Substitutions in a minibinder against a bacterial SWIM-type domain-containing protein

The binder covered an exposed strand of a bacterial SWIM-type domain-containing protein, along with neighboring helices and a long loop. This surface offered backbone groups for strand pairing, nonpolar patches and several charged side chains. All structures and changes in binding described here were computed, and none was measured.

Target: MAKTKATQPKIPAARTEWDDFLDGARGVSDSAKLAKALTMLRGEKFQLYADVQPEFVCGVVRSQSSGSRVYACRLANDGKYSCCTQNLIQCVVSRGSPCKHLLVLVVGLVKAGHLAPATALEWLRGARKKGLTADGYKPDKDVVTATFLKYKGMEAGEIDWRPTDTIPEDFYSA

Starting binder: MRLTLERVRISREREEYEGNEEYVYIISVVFRDSDGNRYVIIFFFYAPPSREPSEAYREILEFLREFLRRLR

The 72-residue binder had three strands and a helix. Its third strand paired with the target's, joining binder Val40 to target Ala50 and binder Ile42 to target Leu48. Each variant was built on the running best, initially this design, and compared with it.

1. E22Q/S28D/F44L/R72E ranked far worse. No reliable pose emerged, so only the old contacts offered clues. Binder Phe44 had nestled among target Leu41, Phe46, Gly108, Lys111 and Ala112, while binder Glu22 had formed a salt bridge with target Arg42 and binder Ser28 a hydrogen bond to target His114. Binder Arg72 had only grazed the target. A smaller side chain at 44 or the new negative charges may have been responsible.

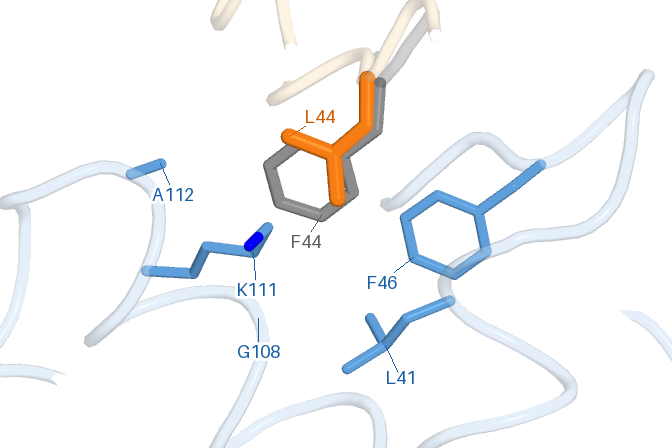
F44L, with the variant laid onto the earlier design's pose, by target Leu41, Phe46, Gly108, Lys111 and Ala112 (old side chain gray, new orange, target residues blue). These views use one predicted model apiece and draw its polar contacts as dashes; the description keeps to bonds found in a majority of the models.

2. With I42T/Y57I, the modelled interaction got much weaker. Binder Thr42 kept the backbone bond to target Leu48 but lost isoleucine's packing against target Leu48, Leu109, Ala112 and His114. On the binder's helix, Ile57 gave up the tyrosine's contact with target Ile167. Either loss could have mattered, though a small polar threonine seemed poorly suited to the largely nonpolar patch under position 42.

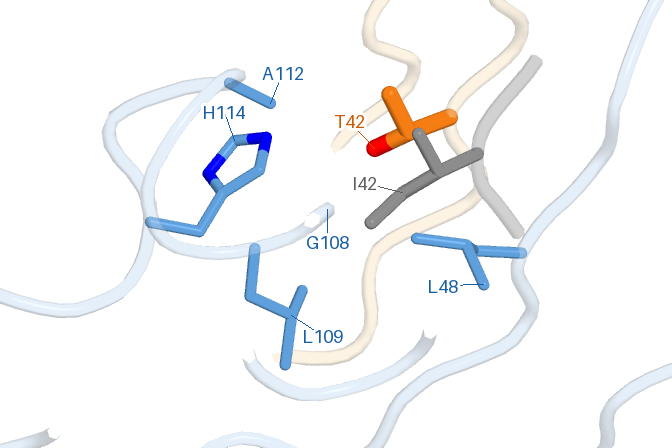
I42T with target Leu48, Gly108, Leu109, Ala112 and His114.

3. Y39N/F63Y was predicted to be advantageous and became the running best. In the third strand, binder Tyr39 had lain against target Asp51 and Lys150, hydrogen-bonding to the lysine. The shorter asparagine bonded to target Tyr49 instead, and binder Asp33 gained a salt bridge with Lys150, despite also nearing the like-charged Asp51. Removing the ring may have made room for that bridge. Binder Tyr63, in the helix, merely brushed target Gln47.

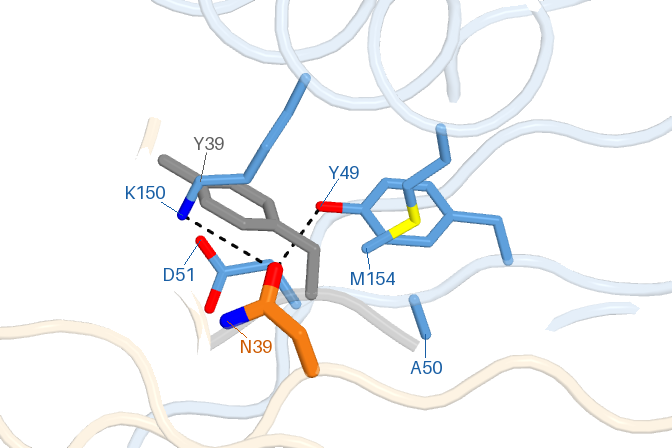
Y39N with target Tyr49, Ala50, Asp51, Lys150 and Met154.

4. Y17F/E22Q left the ranking about the same and was not kept. Binder Phe17 rested on target Arg42 as the tyrosine had, while binder Gln22 lost the salt bridge to that arginine. Neither the hydroxyl nor the bridge appeared essential, which made E22Q an unlikely sole cause of the first variant's result.

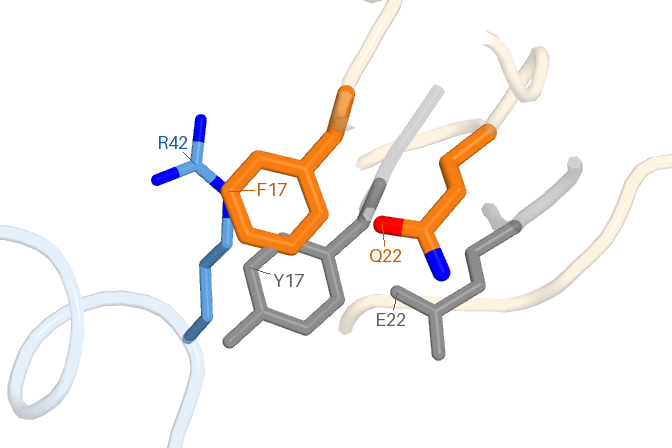
Y17F/E22Q with target Arg42.

5. R7G/I10V/N39I/F44M was predicted to be tolerated, without displacing the running best. Binder Met44 still reached target Leu41, Phe46 and Lys111, perhaps because its flexible chain could partly replace the ring. Binder Ile39 touched target Tyr49 without the hydrogen bond. In the first strand, binder Val10 lost contact with target Phe171 and binder Gly7 skimmed target Thr166. New packing of binder Ile42 against target Leu48 and Leu109 may have offset the losses.

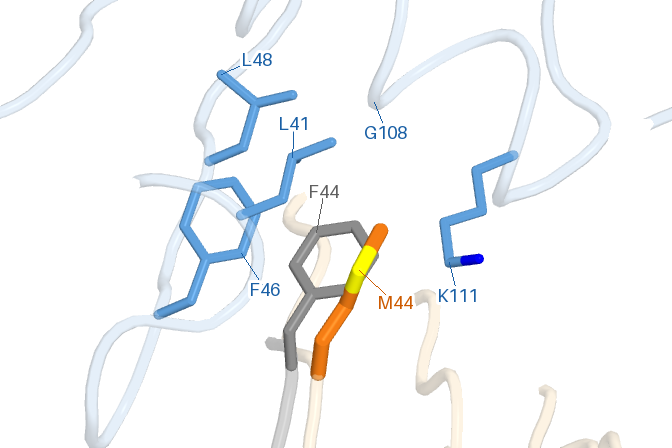
F44M with target Leu41, Phe46, Leu48, Gly108 and Lys111.

6. E6D/V8Y/E13G/F31W was computed to be unfavorable. Binder Trp31 gained packing on target Met154 and Trp161, and binder position 8 traded target Phe171 for Ile167. However, binder Gly13 lost the glutamate's salt bridge to target Lys111, binder Asp33 lost its bridge to target Lys150, and binder Asp6 lost a faint contact. The lost charge pairs, and glycine's low preference for strands, may have outweighed the added aromatic contact.

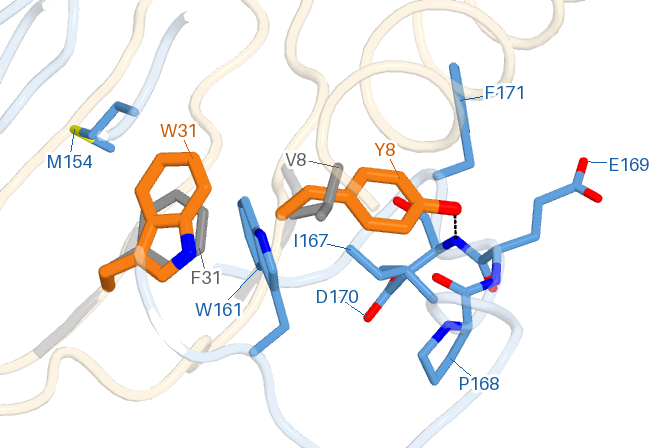
V8Y/F31W with target Met154, Trp161 and Ile167 through Phe171.

7. L3F/R7A/E13Q/Y17W ranked better and was carried forward. Near the binder's N-terminus, Phe3 lay against target Lys150 and Met154, where leucine had touched Met154 and Ile159, and its backbone bonds shifted from target Asp160 and Arg162 to Glu158 and Asp160. Binder Trp17 covered target Leu38 as well as Arg42. Binder Gln13 replaced the salt bridge to target Lys111 with hydrogen bonds, including to its backbone, while binder Ala7 hardly met the target. Broad rings suit the long aliphatic stems of lysine and arginine, a plausible source of the gain, though no substitution was tested alone.

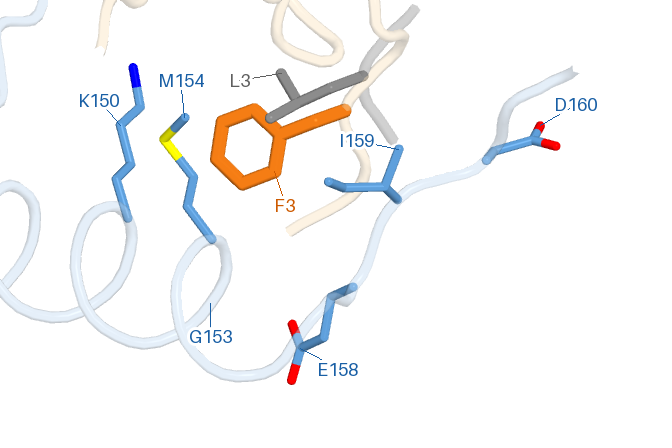
L3F with target Lys150, Gly153, Met154, Glu158, Ile159 and Asp160.

8. I41T/L64V made little difference to the score, so the running best stayed. Binder Thr41 retained contact with target Gln47 but not Met154, and the smaller binder Val64 still met target Phe171. Threonine favors strands, and a partly polar neighborhood may have accommodated its hydroxyl.

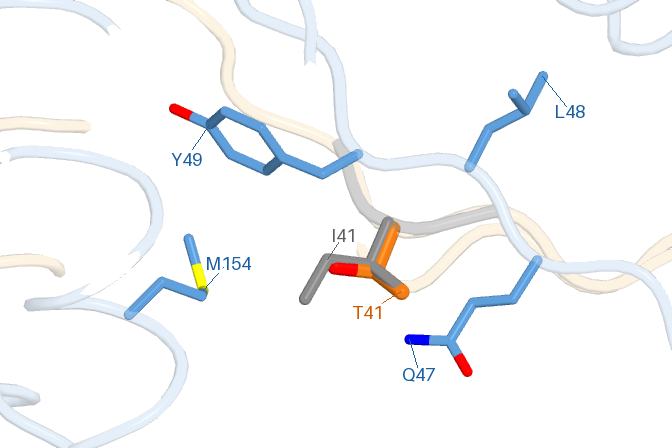
I41T with target Gln47, Leu48, Tyr49 and Met154.

9. R2P/V24T/I41M/I42T was predicted to be very damaging. Binder Met41 extended its packing to target Tyr49 and Tyr151, binder Thr24 settled against target Lys111, and binder Pro2 remained peripheral. Binder Thr42 again kept its backbone bond but lost side-chain packing, here with target Ala112 and His114. A second large drop involving I42T suggested that strand pairing needed nonpolar bulk at this position.

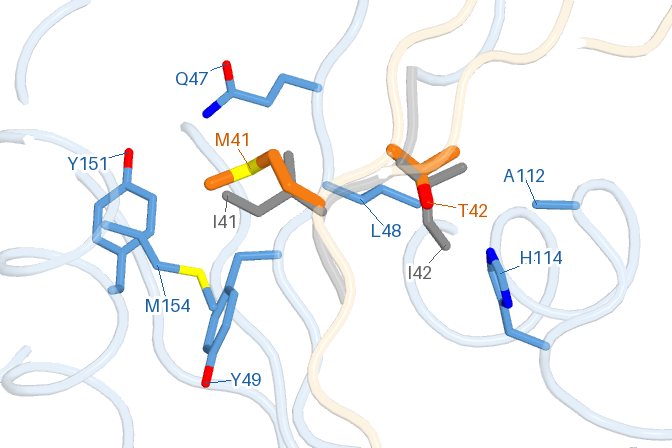
I42T/I41M with target Gln47, Leu48, Tyr49, Ala112, His114, Tyr151 and Met154.

10. The modelled interaction was essentially unchanged by R38K/I41T, which was set aside. Binder Lys38 preserved the backbone bond to target Val52 and added packing and a hydrogen bond with target His114. Binder Thr41 again let go of target Met154. These effects may have cancelled, or both may have been small.

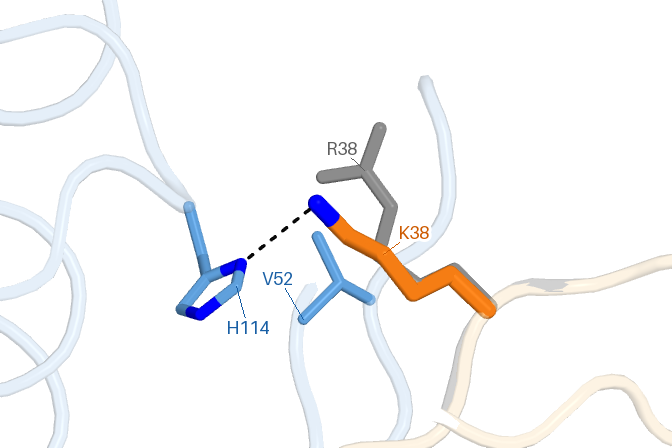
R38K with target Val52 and His114.

11. F3Y/E6R/R38S/I41E was inferior by the score. Binder Tyr3 added a hydrogen bond to the backbone of target Lys150, binder Ser38 kept the pairing with target Val52, and binder Arg6 scarcely reached the target. Binder Glu41 bonded to target Gln47 but brought a negative charge close to target Glu155. Since uncharged threonine had been tolerated at 41, repulsion was a reasonable suspect.

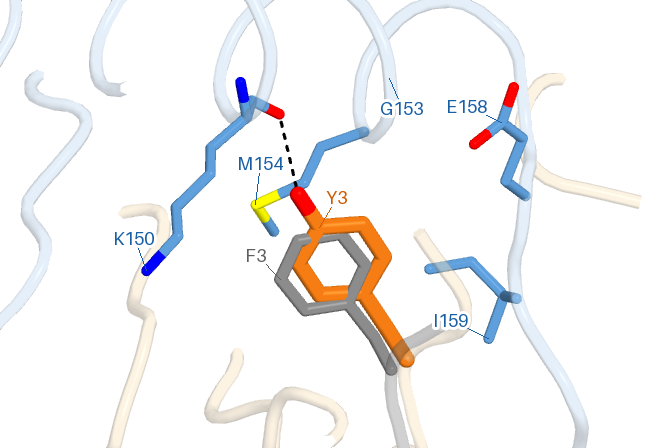
F3Y with target Lys150, Gly153, Met154, Glu158 and Ile159.

12. N39W/I42A/F43D/L61M was computed to be strongly unfavorable. Binder Ala42 touched target Leu48 but no longer Ala112 or His114, echoing the threonine variants. Binder Trp39 spread over target Ala50, Asp51, Lys150 and Met154 while losing the bond to Tyr49. Binder Asp43 exchanged an aromatic contact with target Gln47 for contacts with Lys45 and Phe46, and binder Met61 left target Phe171. With so much of the pairing strand altered, position 42 was only one likely contributor.

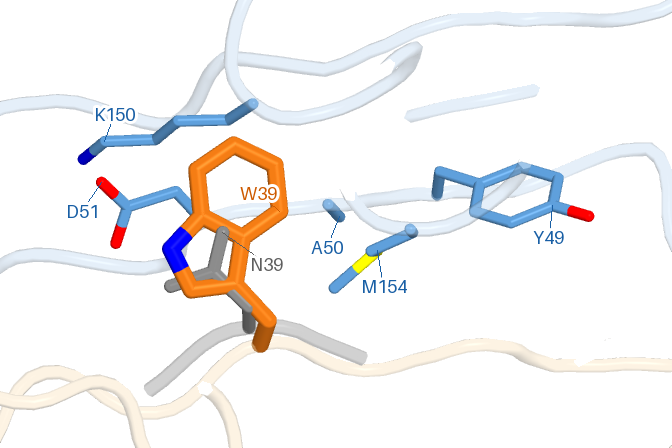
N39W with target Tyr49, Ala50, Asp51, Lys150 and Met154.

13. N37S/R38K ranked about level with the running best and was not adopted. At the start of the third strand, binder Ser37 hydrogen-bonded to target Gln53, which the asparagine had simply leaned on, and binder Lys38 again bonded to target His114. Such bonds may gain little at an interface edge, where water can satisfy the same groups.

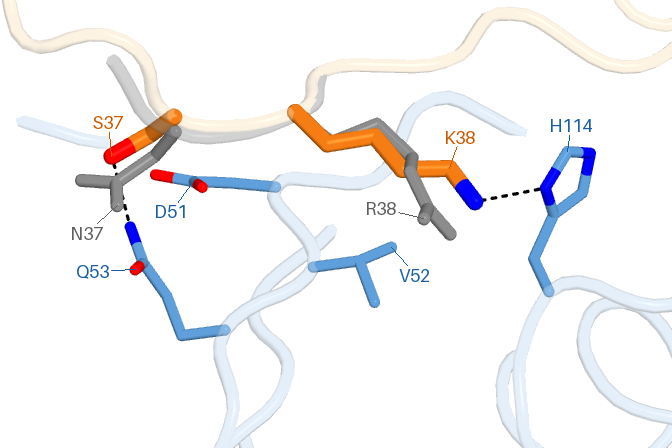
R38K/N37S with target Asp51, Val52, Gln53 and His114.

14. L5V/R14Q/I26D/R72S weakened the modelled interaction. Binder Val5 still touched target Trp161, and binder position 14 stayed clear of the target. In the second strand, binder Asp26 placed a charge against target Ala112 and lost isoleucine's packing on Lys111. At the binder's C-terminus, Ser72 lost the arginine's packing on target Trp161 and Tyr172 and its bond to the Tyr172 backbone. Both changes could have cost useful surface coverage.

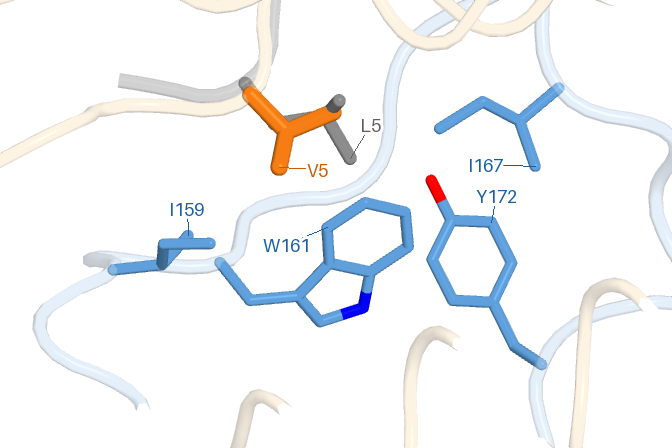
L5V with target Ile159, Trp161, Ile167 and Tyr172.

15. S11T/Y63F was predicted to be neutral, and the running best was retained. Binder position 11 had no lasting target contact with either residue, and binder Phe63 lay against target Lys45 as the tyrosine had. The hydroxyl seemed dispensable, hinting that Y39N had mattered more than F63Y in the third variant.

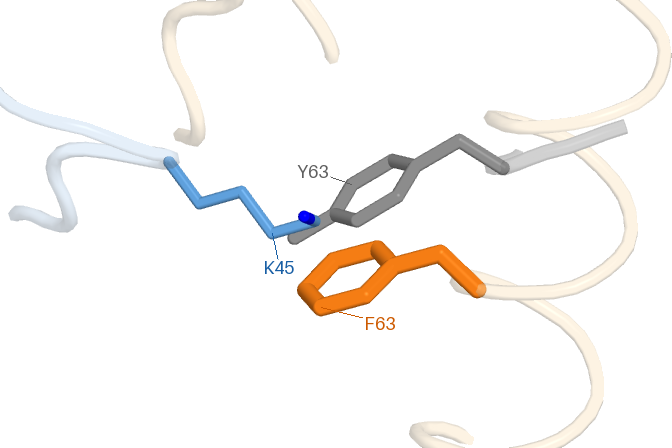
Y63F with target Lys45.

16. R14N/E15F/D33S/Y63F ranked worse. Binder Phe15 packed on target Arg42 and Lys111 but could not replace the glutamate's salt bridges with them. Binder Ser33 lost the bridge to target Lys150, although it also removed the like-charge approach to Asp51. Binder Asn14 only grazed target Lys111, and binder Phe63 drifted from target Lys45. As Y63F had just been tolerated, the missing salt bridges were the likelier explanation.

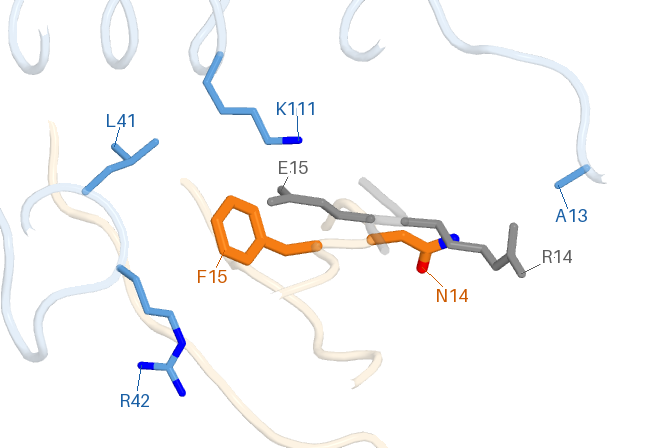
E15F/R14N with target Ala13, Leu41, Arg42 and Lys111.

The overall best was the seventh variant, carrying L3F/R7A/E13Q/Y17W/Y39N/F63Y. It ranked far better than the starting design, and its interface was predicted with confidence.

Final binder: MRFTLEAVRISRQREEWEGNEEYVYIISVVFRDSDGNRNVIIFFFYAPPSREPSEAYREILEYLREFLRRLR

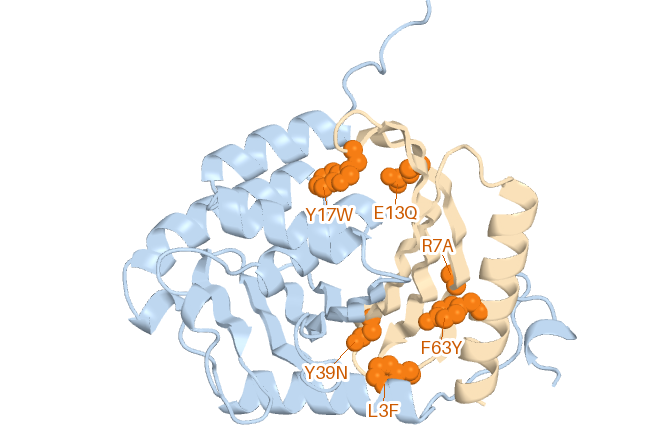
The final complex, with the target pale blue, the binder pale orange and side chains that differ from the start as orange spheres.

Against this target, the predictions favored a binder strand paired with target Phe46 through Val52 and backed by nonpolar side chains. The clearest preference was for isoleucine at binder 42, over target Ala112 and His114: every variant that shrank it ranked far worse, though always with other substitutions. Binder 44 suited phenylalanine or methionine beside target Leu41 and Phe46. Asparagine or isoleucine served at binder 39, and isoleucine or threonine at 41.

Around that strand, the predictions favored aromatic rings at binder 3 and 17, against target Lys150 and Arg42, and acidic residues at binder 15 and 33, facing target Arg42, Lys111 and Lys150. The best design also kept Ile26 on target Ala112, nonpolar helix residues on target Phe171, and Arg72 against target Trp161 and Tyr172. Acidic residues at binder 26, 28, 41 or 43 appeared only in variants that ranked worse and are best avoided on this evidence, while extra hydrogen bonds at the edge brought no predicted gain.